Interviewer: What surface does this nanobody cover?

Designer: A patch of helices and neighbouring strand on an archaeal pyruvate synthase, where hydrophobic side chains lie among charged ones. Every structure and outcome here is a prediction, with no measurement behind it.

Interviewer: The target sequence is: MLLTPTVDIIDIRFHGRAGQGVVTASRLLGEAAILNGKWVHAFPNFGPERMGAPVSAFTRISEEKFTVKTQIENPDVIVIIDPSLVKEEKYYAGLKPGGKIIVNSSVVPEVLLKFTLEYEVWIVDGDKISREYLGRTIANTVMLGSLLKVTNLVEIDDLISVLKDKFSGKIAEKNIKAINAAYEEVKII

The starting binder is: EVQLVESGGGLVKPGGSLRLSCAASGFTISEYFMFWFRQAPGKEREFVSAITLAGNTKYADSVKGRFTISRDNAKNSLYLQMNSLRAEDTAVYYCVTTEFIDYGWKWYWGQGTLVTVSS

Numbering runs sequentially along each chain, without an antibody scheme. Our reference is the best design so far, initially this one. What about changing binder phenylalanine 35 to isoleucine and phenylalanine 100 to glutamine?

Designer: Computed binding goes down sharply. In the reference, Phe35 meets target Ile34 and Leu35, and Phe100 meets target Arg27. The candidate cannot be placed reliably, and either lost ring could be responsible.

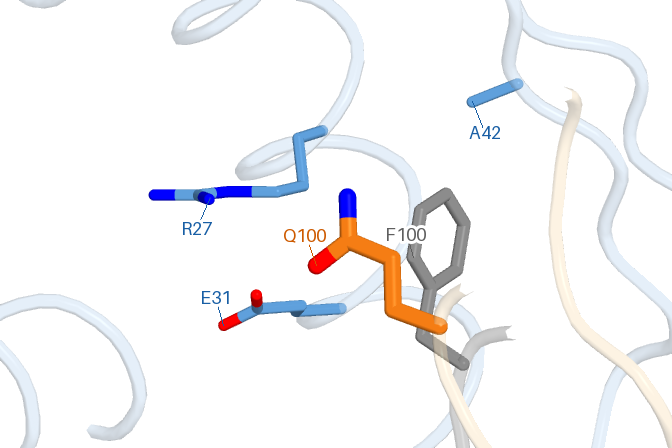
Phenylalanine 100 to glutamine, with the old side chain gray, the new orange, and target Arg27, Glu31 and Ala42 blue. These views use one predicted model apiece and draw its polar contacts as dashes; the text goes by what most predictions agree on, which may be fewer bonds.

Interviewer: And aspartate 102 to tryptophan, in CDR3?

Designer: It is predicted to be strongly deleterious. Asp102 forms a salt bridge and a backbone hydrogen bond with target Lys69. Tryptophan leaves the binding mode uncertain, perhaps through lost charge or added bulk.

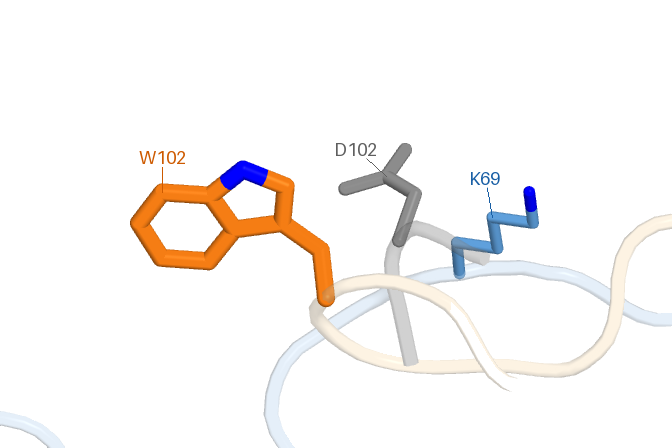
Aspartate 102 to tryptophan, with target Lys69.

Interviewer: Lysine 58 to histidine, with phenylalanine 100 to tyrosine?

Designer: Computed binding goes up, making this the reference. In CDR2, His58 trades salt bridges to target Glu155 and Asp158 for hydrogen bonds to Asp158 and Ser161. Tyr100 stays against target Arg27 and adds a hydrogen bond to the Ala42 backbone, presumably through its hydroxyl. Either substitution could explain the gain.

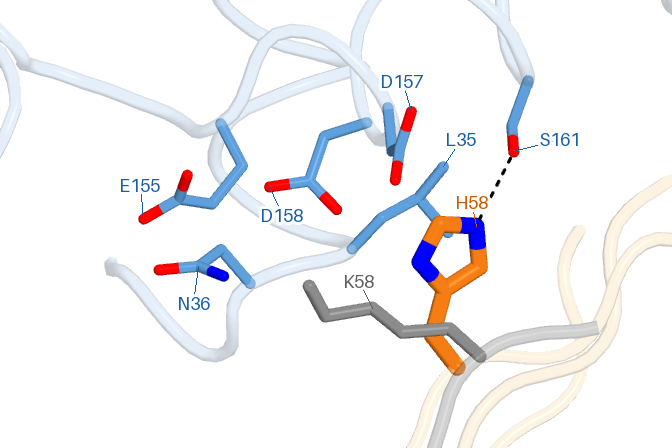
Lysine 58 to histidine, with target Glu155, Asp158 and Ser161.

Interviewer: How about phenylalanine 33 to tyrosine and tryptophan 105 to asparagine?

Designer: That candidate is far inferior by the score, with no dependable placement. Binder Trp105 spans target helix and strand, including Gly30, Ile34 and Val40. Small, polar asparagine probably cannot replace it, though Tyr33 may also contribute.

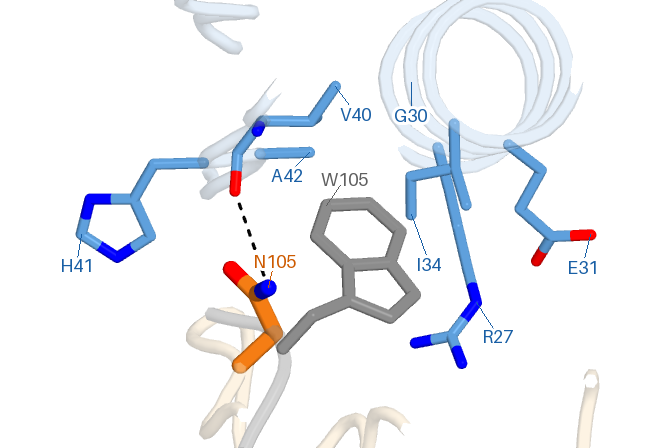
Tryptophan 105 to asparagine, with target Gly30, Ile34, Val40 and Ala42.

Interviewer: Asparagine 56 to glycine?

Designer: It is predicted to be neutral, so the reference stays. Contact with target Ser161 fades, and binder Thr52 loses its hydrogen bond to target Asp165, suggesting that neither is crucial.

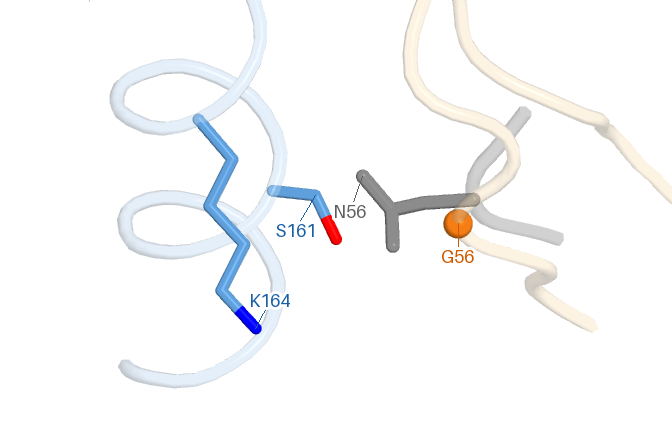
Asparagine 56 to glycine, with target Ser161 and Lys164.

Interviewer: What of phenylalanine 33 to methionine plus tyrosine 100 to histidine?

Designer: Computed binding drops steeply. Met33 still touches target Ile34 and Leu35 but loses Glu31. His100 remains against target Arg27 without bonding to Ala42. Both losses may matter.

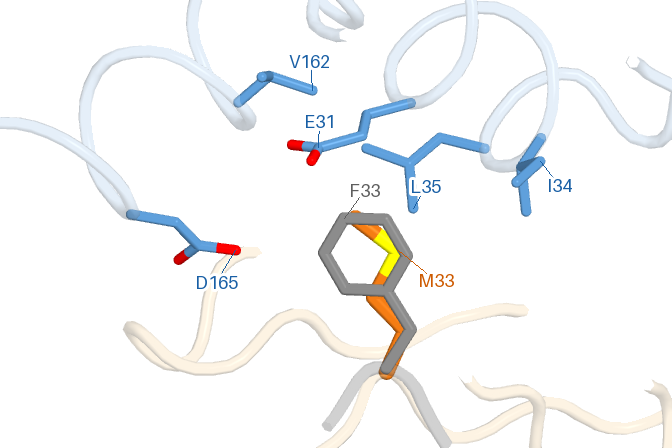
Phenylalanine 33 to methionine, with target Glu31, Ile34 and Leu35.

Interviewer: Asparagine 56 to serine, alongside lysine 106 to glutamate?

Designer: The pair is predicted to be beneficial and is carried forward. Ser56 touches target Ser161 as asparagine does, and neither residue at binder position 106 makes a stable target contact. The contacts leave this gain unexplained.

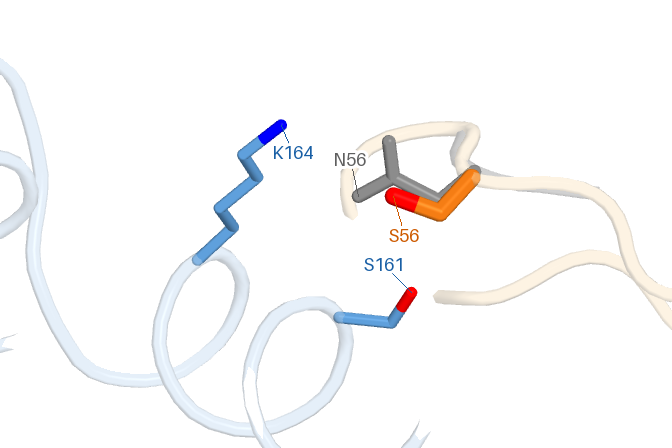
Asparagine 56 to serine, with target Ser161 and Lys164.

Interviewer: And phenylalanine 33 to isoleucine with threonine 52 to alanine?

Designer: This one is inferior by the score. Ile33 retains target Leu35 but loses Glu31 and Ile34, while Ala52 only grazes target Leu35 and Asp165. The smaller side chains seem to cover the helices less well.

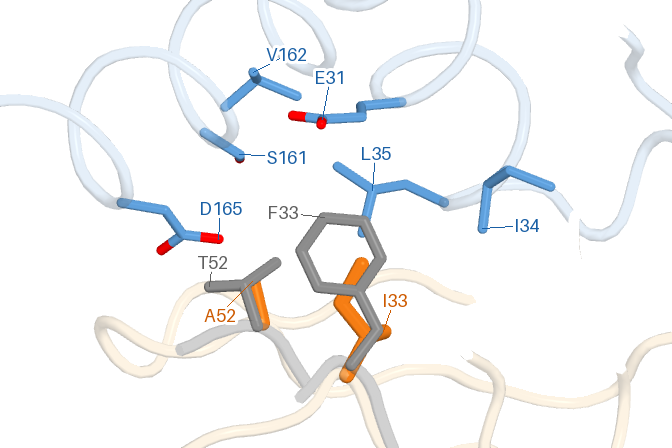
Phenylalanine 33 to isoleucine and threonine 52 to alanine, with target Glu31, Ile34, Leu35 and Asp165.

Interviewer: Phenylalanine 33 to tryptophan?

Designer: Computed binding rises, and this becomes the reference. Trp33, in CDR1, keeps target Glu31, Ile34 and Leu35, reaches Val162 and hydrogen-bonds to Asp165. Its larger ring and NH donor apparently outweigh some lost CDR2 contacts, including binder Thr52's bond to that aspartate.

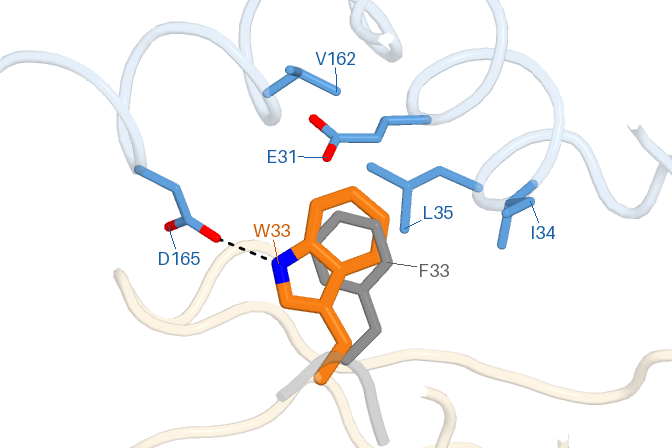
Phenylalanine 33 to tryptophan, with target Leu35, Val162 and Asp165.

Interviewer: What does leucine 53 to isoleucine do?

Designer: Computed binding is essentially unchanged, and leucine stays. Packing against target Asp165 goes, but the backbone hydrogen bond to it survives and may be what counts.

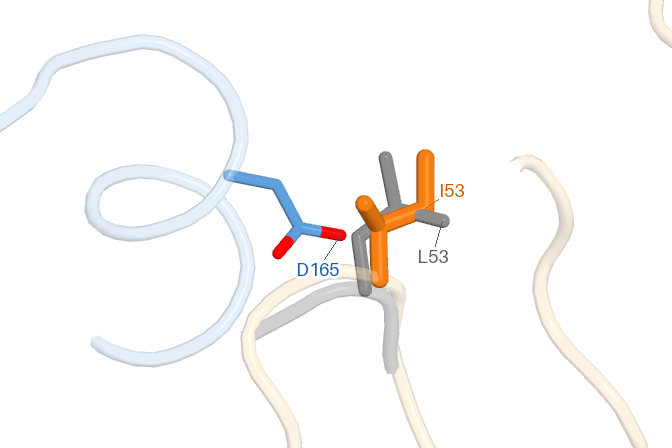
Leucine 53 to isoleucine, with target Asp165.

Interviewer: Tryptophan 33 to serine, with tyrosine 103 to phenylalanine?

Designer: Together they are predicted to be highly deleterious. Ser33 merely brushes target Leu35, whereas Phe103 keeps target Phe43 and Pro44 and adds a backbone bond with Ala42. Losing tryptophan is the likelier cause, though it is not isolated.

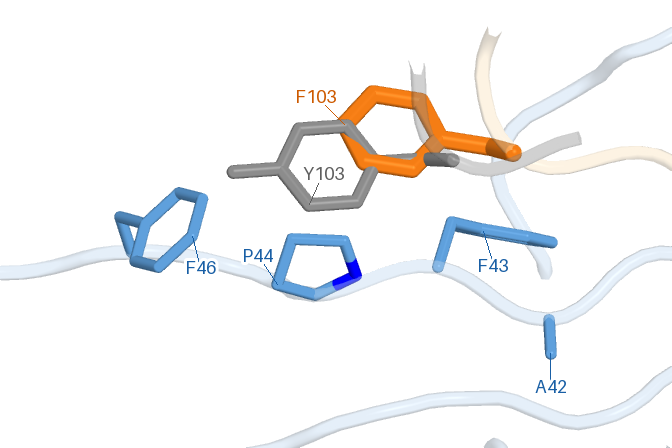
Tyrosine 103 to phenylalanine, with target Ala42, Phe43 and Pro44.

Interviewer: How do leucine 53 to tyrosine and tyrosine 100 to aspartate fare?

Designer: Computed binding falls a long way. Tyr53 still engages target Asp165. Asp100 forms a salt bridge with target Arg27 but gives up the ring packing and the Ala42 bond. Charge pairing may be a poor exchange, although Tyr53 could share the blame.

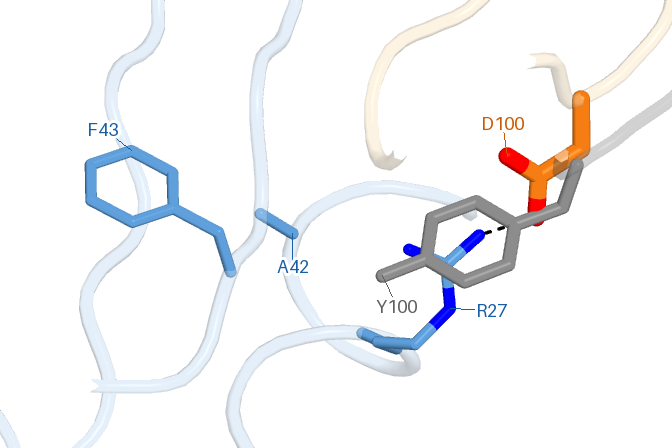
Tyrosine 100 to aspartate, with target Arg27 and Ala42.

Interviewer: Histidine 58 to tryptophan?

Designer: By the score, it is markedly inferior. Tryptophan still lies against target Leu35, Asp158 and Ser161 but loses histidine's hydrogen bonds to the latter two. Polar fit appears to matter more than size here.

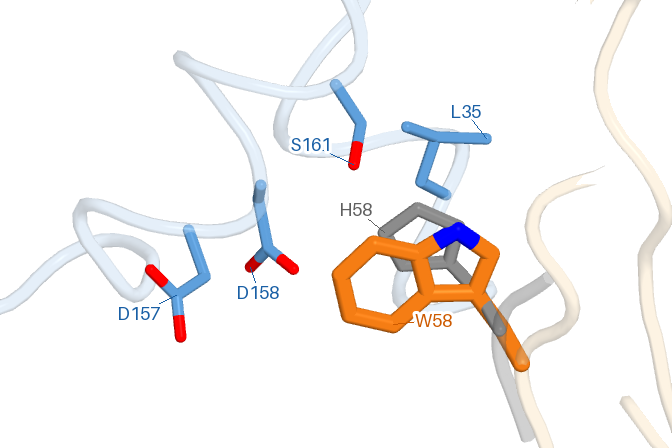
Histidine 58 to tryptophan, with target Leu35, Asp158 and Ser161.

Interviewer: Tyrosine 100 to tryptophan plus tryptophan 107 to methionine?

Designer: Computed binding goes far down, and no trustworthy arrangement emerges. The pair removes the tyrosine hydroxyl and the ring covering target Ile34 and Trp39; their effects cannot be separated.

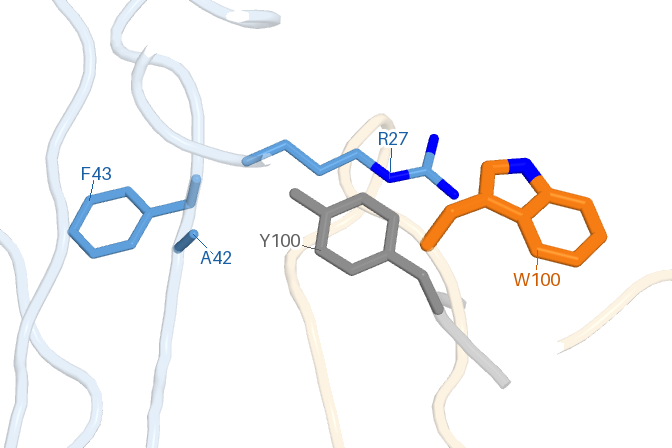
Tyrosine 100 to tryptophan, with target Arg27, Ala42 and Phe43.

Interviewer: What about serine 56 to histidine and tryptophan 107 to valine?

Designer: That is predicted to be severely deleterious, again without a reliable placement. Ser56 only skims target Ser161 and Lys164, so suspicion falls on losing binder Trp107, though histidine might crowd the interface.

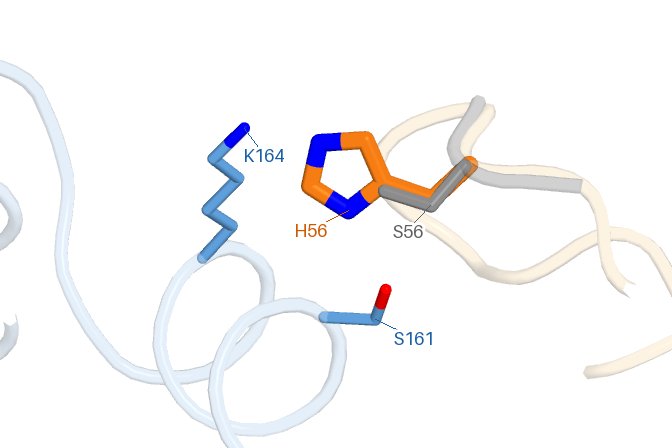
Serine 56 to histidine, laid onto the reference's pose, with target Ser161 and Lys164.

Interviewer: Threonine 52 to glutamine, with tyrosine 100 to glutamine?

Designer: The candidate is greatly inferior by the score. Gln52 gains hydrogen bonds to target Ser161, but Gln100 has no lasting contact, and binder Trp33 loses target Val162 and Asp165. The new bonds apparently cannot compensate.

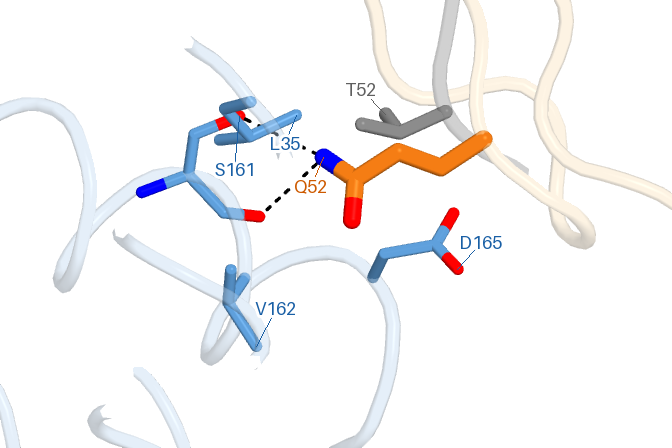
Threonine 52 to glutamine, with target Ser161, Val162 and Asp165.

Interviewer: Which design is best overall?

Designer: The one carrying Trp33, Ser56, His58, Tyr100 and Glu106, with computed binding far above the start: EVQLVESGGGLVKPGGSLRLSCAASGFTISEYWMFWFRQAPGKEREFVSAITLAGSTHYADSVKGRFTISRDNAKNSLYLQMNSLRAEDTAVYYCVTTEYIDYGWEWYWGQGTLVTVSS

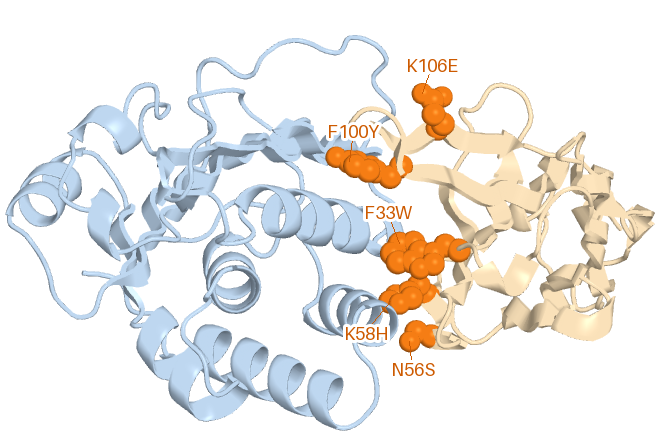
The final complex, target pale blue and binder pale orange, with side chains that differ from the start as orange spheres.

Interviewer: So what does this target want from a binder?

Designer: The predictions favor aromatic rings that combine packing with a hydrogen bond. The clearest case is binder Trp33, covering target Ile34, Leu35 and Val162 while bonding to Asp165. They also favor compact, polar His58 beside target Asp158 and Ser161, and Tyr100 between target Arg27 and the Ala42 backbone.

Binder Asp102 seems worth keeping, as do Trp105 and Trp107 around target Ile34, although the evidence at positions 100, 105 and 107 comes only from paired substitutions. Binder positions 53 and 56 tolerate some change. The predictions argue against shrinking the central aromatics, or giving up the hydrogen bonds at position 58 for bulk.